# Design review: a nanobody against a phage gp6-like connector protein

The target was a phage gp6-like head-tail connector protein. Its binding site was largely helical, with an acidic patch beside a hydrophobic surface.

Target sequence: MIIAIETVREHCRIDADDSSEDSLLMIYIGAAKRHIEKWTRRNLYETNADAGFDTDEDRLLLDDDIRLVILLLVGHWYANREAVSDKNTSEMPLAVDALLQPYRIYGL

Starting nanobody (VHH): QVQLVESGGGVVQPGRSLRLSCAASGFTGTGLKMGWYRQAPGKQRELVASIIDVLDSTNYADSVKGRFTISRDNSKNTMYLQMNSLKPEDTAVYYCAKFVALAPDSFELYWGQGTQVTVSS

All structures and binding outcomes here came from computation, not measurement. Residues are numbered sequentially along each chain, without an antibody scheme.

Initially, the binder's Lys33, Ser50, Ser57 and Asn59 made polar contacts with the target's acidic Asp63, Asp64 and Asp65. Hydrophobic CDR2 and CDR3 residues covered target leucines 68, 71, 72 and 99. Each step mutated the current lead, the best binder so far, and was compared with it.

## 1. Positions 55 and 58

The pair p.Leu55Lys and p.Thr58Lys was flagged as far looser in predicted binding than the starting design. Leu55 had packed against target Asp64, Arg67 and Leu71, while Thr58 only grazed Asp64. No reliable pose emerged, but a lysine beside target Arg67 may have replaced packing with charge repulsion.

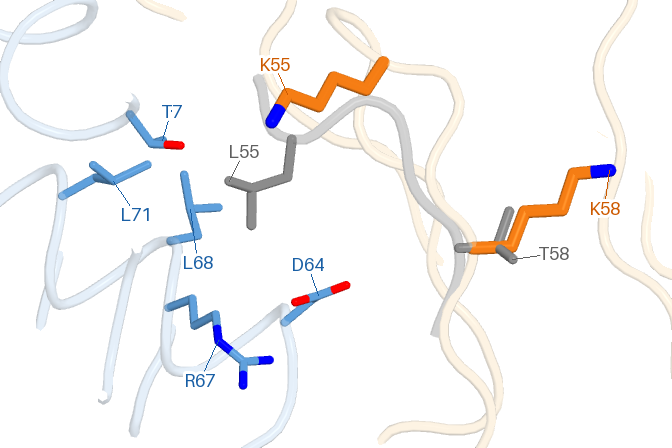
Mutations p.Leu55Lys and p.Thr58Lys overlaid on the earlier pose near target Asp64, Arg67 and Leu71, with old side chains gray, new ones orange and target residues blue. In every panel, a dashed line is a polar contact in that particular model; a bond that most other predictions lack is treated as absent in the text.

## 2. Positions 106 and 107

Applied to the current lead, p.Ser106Tyr and p.Phe107Val strongly disfavored predicted binding. In CDR3, Ser106 had no stable contact, whereas Phe107 rested on target Leu72. The variant could not be placed confidently; valine may have been too short to replace the ring.

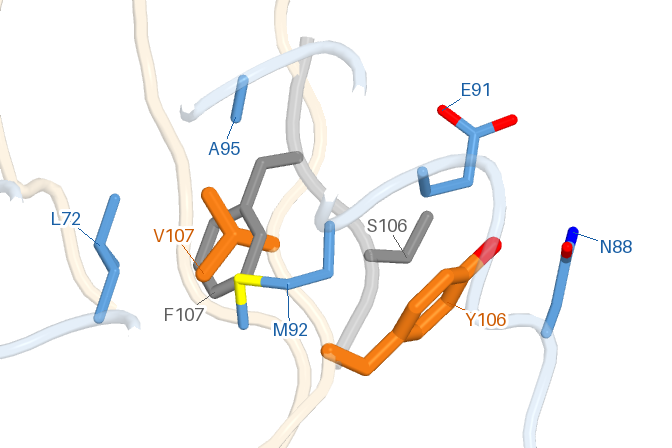
Mutations p.Ser106Tyr and p.Phe107Val with target Leu72, Met92 and Ala95.

## 3. Positions 107 and 109

Together, p.Phe107Thr and p.Leu109Thr were predicted to impair binding severely. The original CDR3 residues had covered target Leu72 and Ala98, respectively. Small, polar threonines plausibly suited that nonpolar surface poorly, although there was no dependable pose to inspect.

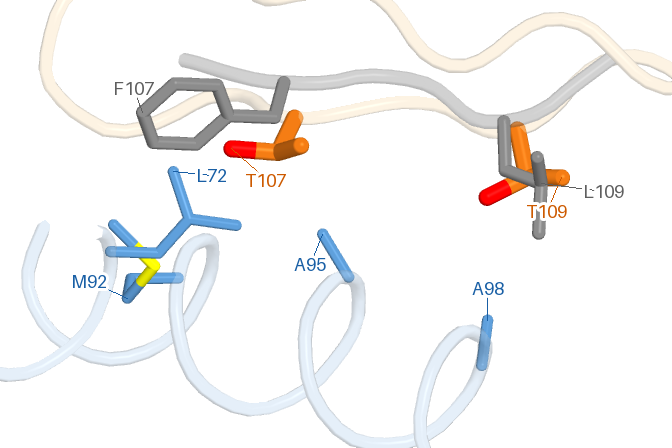
Mutations p.Phe107Thr and p.Leu109Thr overlaid on the earlier pose near target Leu72 and Ala98.

## 4. Positions 55 and 105

Once p.Leu55Gln and p.Asp105Ile were in the sequence, expected affinity was much lower. Glutamine made a CDR2 packing residue polar, and isoleucine could not reproduce Asp105's side-chain hydrogen bond to target His76. With the pose unresolved, either could have been responsible.

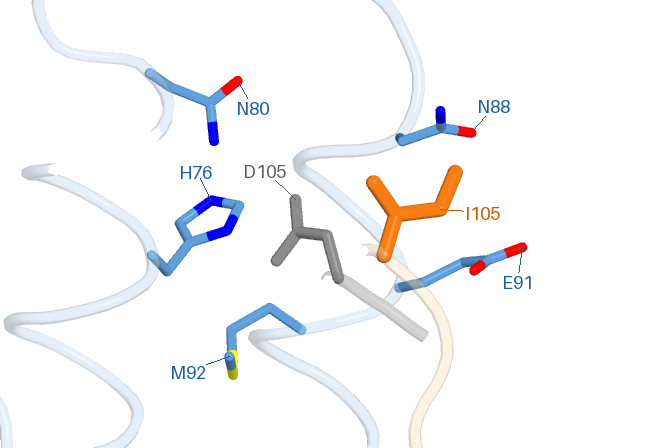
Mutation p.Asp105Ile overlaid on the earlier pose near target His76 and Asn80.

## 5. Positions 31 and 99

In brief, the prediction for p.Gly31Asp with p.Phe99Leu was far worse. Gly31 in CDR1 had no lasting contact, while Phe99 in CDR3 lay against target Leu72, Ala95 and Leu99. The modelled complex was uncertain, and the effects of added charge and a smaller hydrophobic side chain could not be separated.

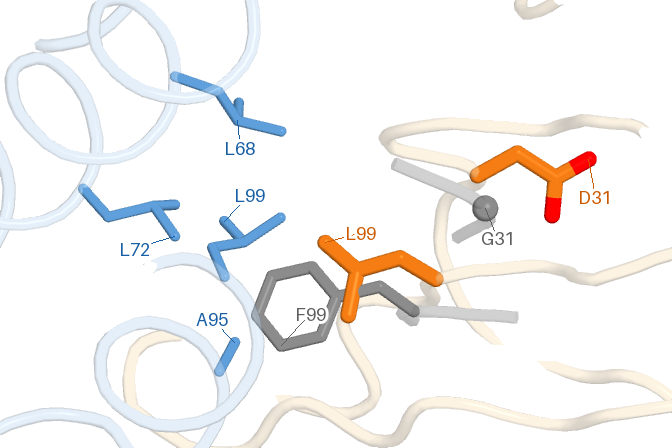
Mutations p.Gly31Asp and p.Phe99Leu with target Leu72, Ala95 and Leu99.

## 6. Positions 32 and 57

Modelling flagged p.Leu32Val with p.Ser57Asp as much looser than the current lead. Leu32 had only brushed target Leu72, but Ser57 in CDR2 had hydrogen-bonded to target Asp64. A carboxylate there may have repelled its former partner, though no trustworthy pose showed this.

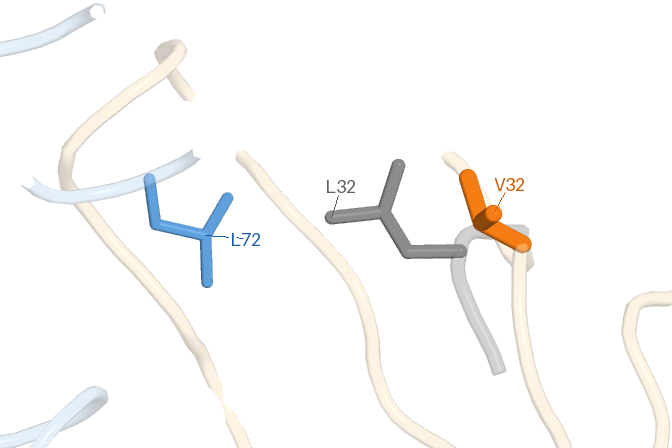
Mutation p.Leu32Val overlaid on the earlier pose near target Leu72.

## 7. Positions 50 and 109

Introduced into the current lead, p.Ser50Asp and p.Leu109His heavily disfavored modelled binding. Ser50 had hydrogen-bonded to target Asp65, and Leu109 had packed against target Ala98. The binder found no convincing placement, possibly because acid now faced acid, or because histidine suited the nonpolar contact poorly.

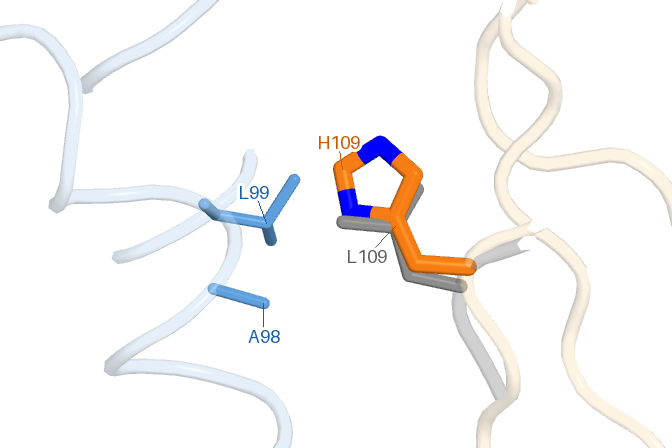
Mutation p.Leu109His with target Ala98 and Leu99.

## 8. Position 101

The mutation p.Ala101Glu was predicted to improve binding greatly and was carried forward. Neither alanine nor glutamate at this CDR3 position held a steady target contact, so direct contacts did not explain the gain. Elsewhere, binder Phe99 and Phe107 gained packing against target Val96, and binder Leu109 against target Leu99, suggesting that the loop had settled more closely.

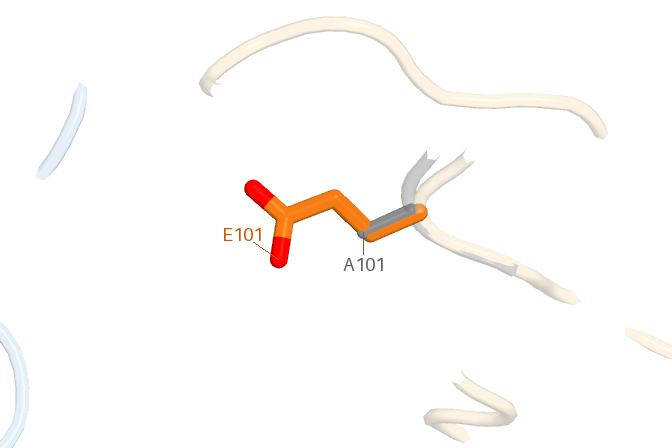
Mutation p.Ala101Glu, with no target residue near enough to draw.

## 9. Positions 106 and 107

With p.Ser106Asn and p.Phe107Tyr in place, expected affinity was higher, and both were kept. Position 106 still made no stable contact, and Tyr107 covered target Leu72, Pro93 and Val96 as phenylalanine had. Unlike the earlier valine and threonine, tyrosine preserved the aromatic ring, but the unchanged contacts left the improvement unexplained.

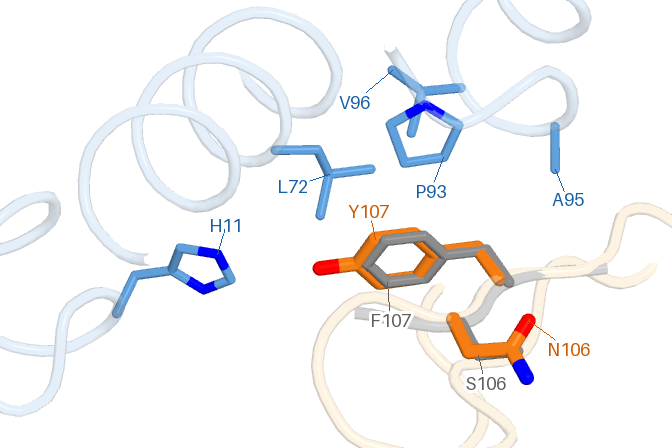
Mutations p.Ser106Asn and p.Phe107Tyr with target His11, Leu72, Pro93 and Val96.

## 10. Position 108

The computed verdict on p.Glu108Trp was far worse. Glu108 had scarcely reached target Ala95, and the variant lacked a reliable pose. So marginal a contact did not explain the loss; the charge or shape of CDR3 may have mattered.

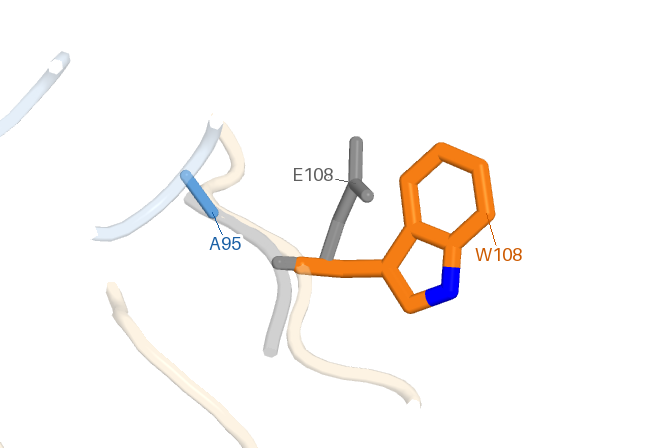
Mutation p.Glu108Trp overlaid on the earlier pose near target Ala95.

## 11. Positions 50 and 107

The combination of p.Ser50Tyr and p.Tyr107Trp was flagged as far looser in prediction. Tyr50 packed against target Asp65, serine's former hydrogen-bond partner, and bonded to target Asp63 instead. Trp107 retained tyrosine's packing partners. Framework Gln44 lost its hydrogen bonds to the target backbone at Gln101, Pro102 and Arg104, suggesting that added bulk had shifted the binder.

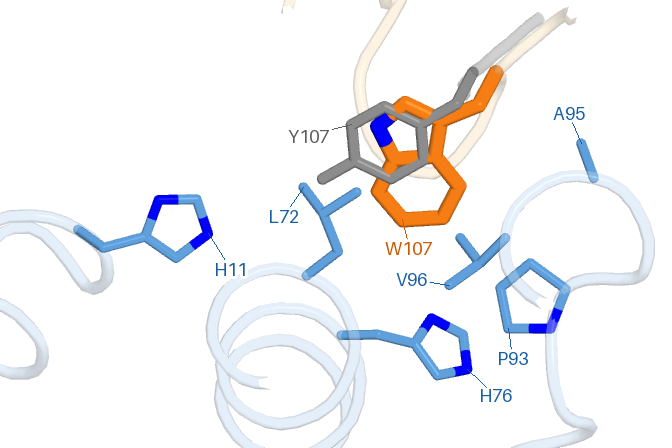
Mutation p.Tyr107Trp with target Leu72, Pro93 and Val96.

## 12. Positions 32 and 59

Applied to the current lead, p.Leu32Met and p.Asn59His strongly disfavored computed binding. Met32 only skimmed the target. His59 kept the hydrogen bond to target Asp63 but exchanged the one to Asp65 for one to target Tyr103. New contacts appeared, including a salt bridge from binder Glu101 to target Arg13, while binder Gln44 again lost its bonds to the target backbone. The losses apparently outweighed the gains.

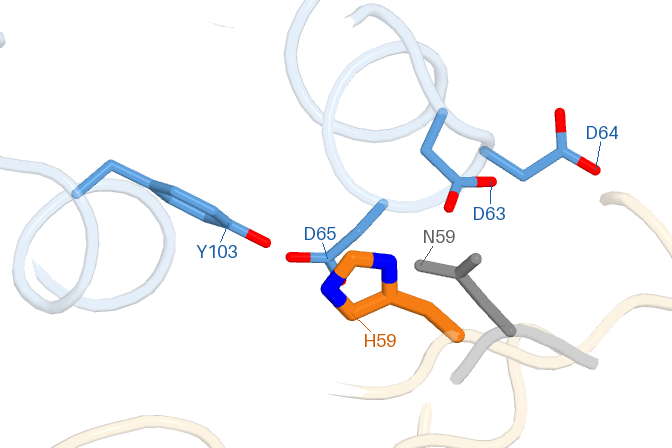
Mutation p.Asn59His with target Asp63, Asp65 and Tyr103.

## 13. Position 57

On its own, p.Ser57Tyr was predicted to impair binding severely. Serine had hydrogen-bonded to target Asp64, and the variant could not be positioned with confidence. Tyrosine also carries a hydroxyl, but its ring probably held that group too far out for this close contact.

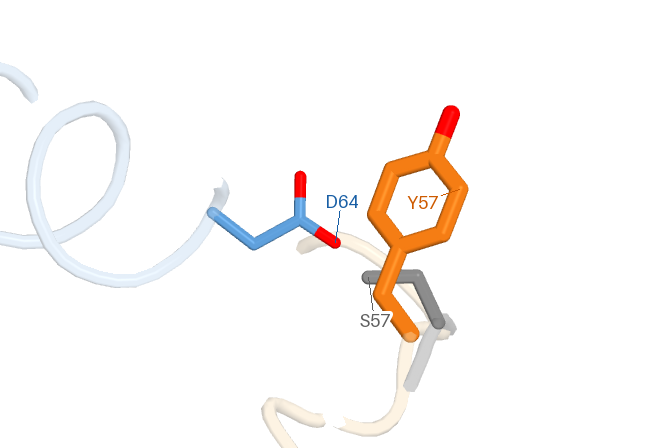
Mutation p.Ser57Tyr with target Asp64.

## 14. Positions 52 and 105

Once p.Ile52Lys and p.Asp105Thr were present, expected affinity fell steeply. Ile52 had packed across target Asp64, Asp65 and Leu68, and Asp105 had hydrogen-bonded to target His76 and Asn80. No clear pose emerged. Despite the nearby acids, lysine may have been a poor substitute for branched hydrophobic packing.

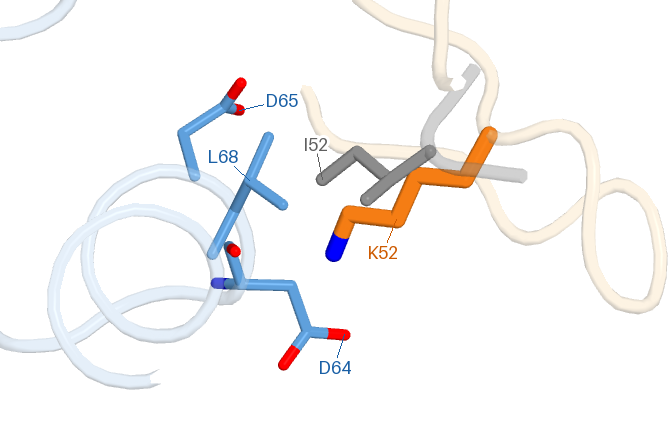
Mutation p.Ile52Lys overlaid on the earlier pose near target Asp64, Asp65 and Leu68.

## 15. Positions 50 and 109

In short, p.Ser50Asn with p.Leu109Trp was predicted to be much worse. Both enlarged a contacting side chain: Ser50 had bonded to target Asp65, and Leu109 had rested on target Ala98 and Leu99. Crowding was plausible, although the geometry remained uncertain.

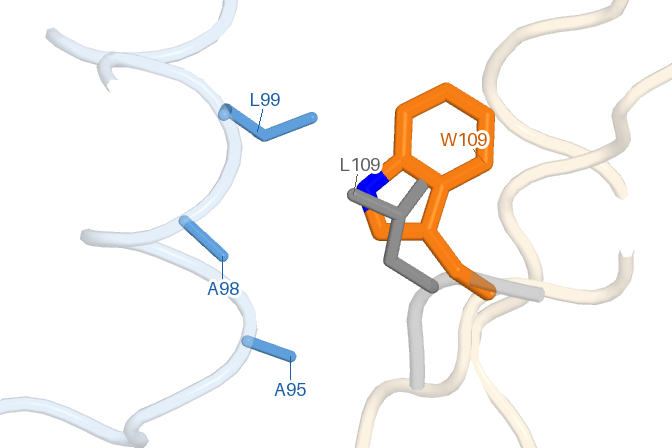
Mutation p.Leu109Trp with target Ala95, Ala98 and Leu99.

## 16. Positions 33 and 105

Modelling flagged p.Lys33Phe with p.Asp105Leu as far looser than the current lead. Lys33 in CDR1 had formed a salt bridge with target Asp65 and leaned on target Leu68. The nonpolar replacements could supply neither that bridge nor Asp105's side-chain hydrogen bonds, which may explain why no credible pose emerged.

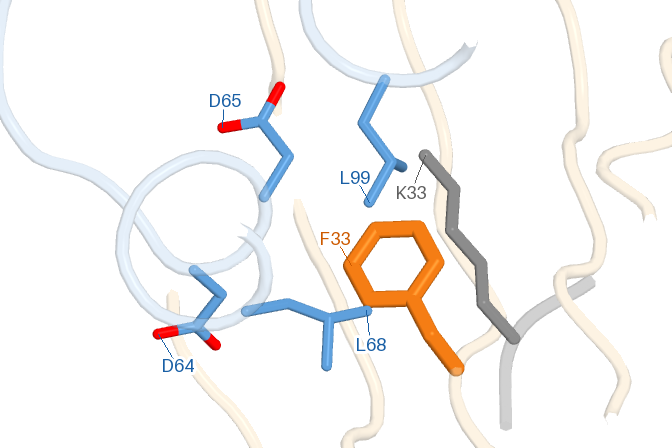
Mutation p.Lys33Phe with target Asp65 and Leu68.

## 17. Positions 52 and 55

Added to the current lead, p.Ile52Leu and p.Leu55Met sharply disfavored predicted binding. Between them, the original CDR2 residues had covered target Asp64, Asp65, Arg67 and Leu68. Both replacements were hydrophobic, yet the pose became unreliable, suggesting that shape mattered at one or both positions.

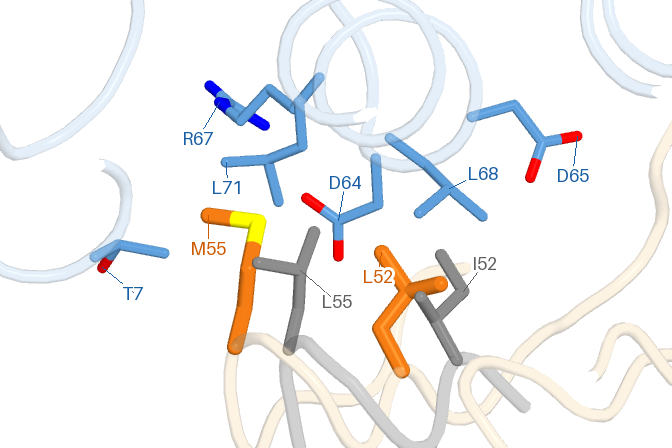
Mutations p.Ile52Leu and p.Leu55Met with target Asp64, Asp65, Arg67 and Leu68.

## 18. Positions 99 and 105

Together, p.Phe99Leu and p.Asp105Gly were predicted to improve binding, and both were kept. Binder Leu99 retained target Leu72 and Leu99, gave up Ala95 and Val96, and reached Leu68. Gly105 lost aspartate's bond to target Asn80 but held target His76 through a backbone hydrogen bond.

Binder Glu101 gained a salt bridge to target Arg13, and binder Tyr107 a hydrogen bond to target His11, although some other CDR3 packing was lost. Glycine may have let the loop rearrange. Since p.Phe99Leu also appeared in step 5, its outcome seemed to depend on the accompanying mutation or the surrounding sequence.

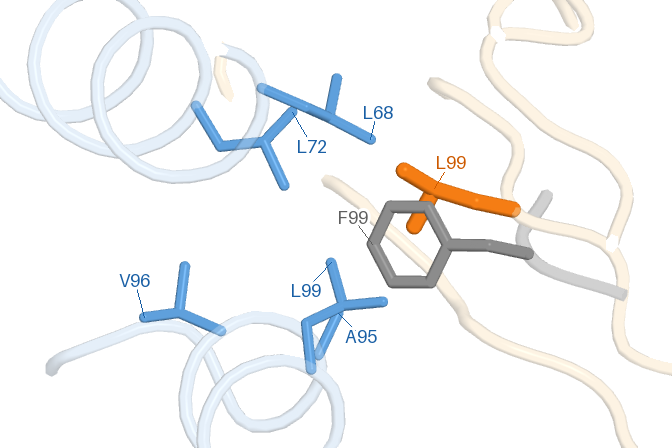
Mutation p.Phe99Leu with target Leu68, Leu72, Ala95, Val96 and Leu99.

## 19. Positions 50 and 59

With p.Ser50Lys and p.Asn59Ser in the sequence, expected affinity was much lower. Both original residues had hydrogen-bonded to target Asp65, and Asn59 also to target Asp63. No firm pose resulted; lysine may have been too long despite its complementary charge, or serine too short to span both acids.

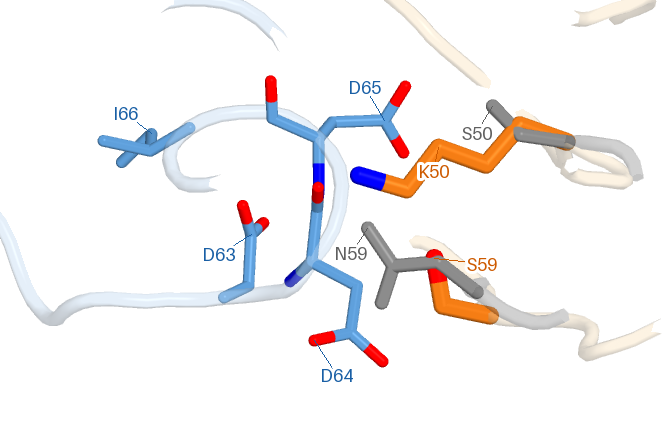
Mutations p.Ser50Lys and p.Asn59Ser overlaid on the earlier pose near target Asp63, Asp64 and Asp65.

## The final lead and what the predictions favored

The best design came from step 18 and was predicted to bind far better than the start. It carried p.Phe99Leu, p.Ala101Glu, p.Asp105Gly, p.Ser106Asn and p.Phe107Tyr, and its interface was modelled with confidence.

Final sequence: QVQLVESGGGVVQPGRSLRLSCAASGFTGTGLKMGWYRQAPGKQRELVASIIDVLDSTNYADSVKGRFTISRDNSKNTMYLQMNSLKPEDTAVYYCAKLVELAPGNYELYWGQGTQVTVSS

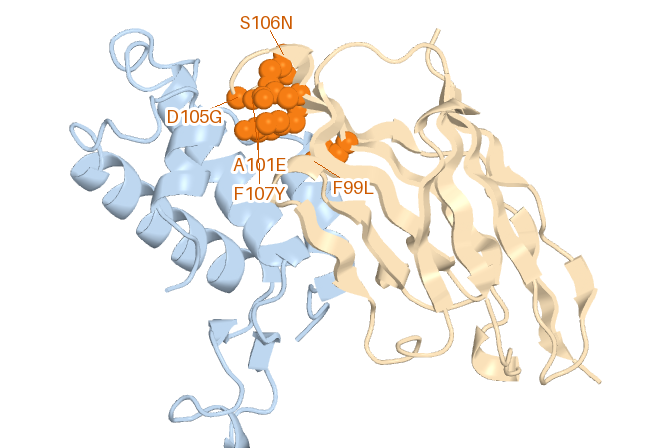
The final complex, with the target pale blue, the binder pale orange and side chains differing from the start as orange spheres.

Against the target's acidic patch, the predictions favored a salt bridge from binder Lys33 and compact, neutral hydrogen-bonding residues at Ser50, Ser57 and Asn59, with Ile52 and Leu55 packed alongside. Framework Gln44 bonded to the target backbone around Pro102, and both variants seen to lose those bonds fared badly.

Against the hydrophobic surface, they favored leucines at binder positions 99 and 109 and tyrosine at 107. Binder Gly105 met target His76, and binder Glu101 ultimately paired with target Arg13. That glutamate was the only gain isolated by a single mutation, and its benefit preceded the salt bridge.

The clearest mutations to avoid were p.Ser57Tyr and p.Glu108Trp, each tested alone. Paired mutations argued less directly against replacing binder Ser50, Ile52, Leu55, Asn59 or Leu109, or removing the ring at 107. Overall, the predictions favored closely fitting side chains over extra bulk or additional lysines facing the target's acids.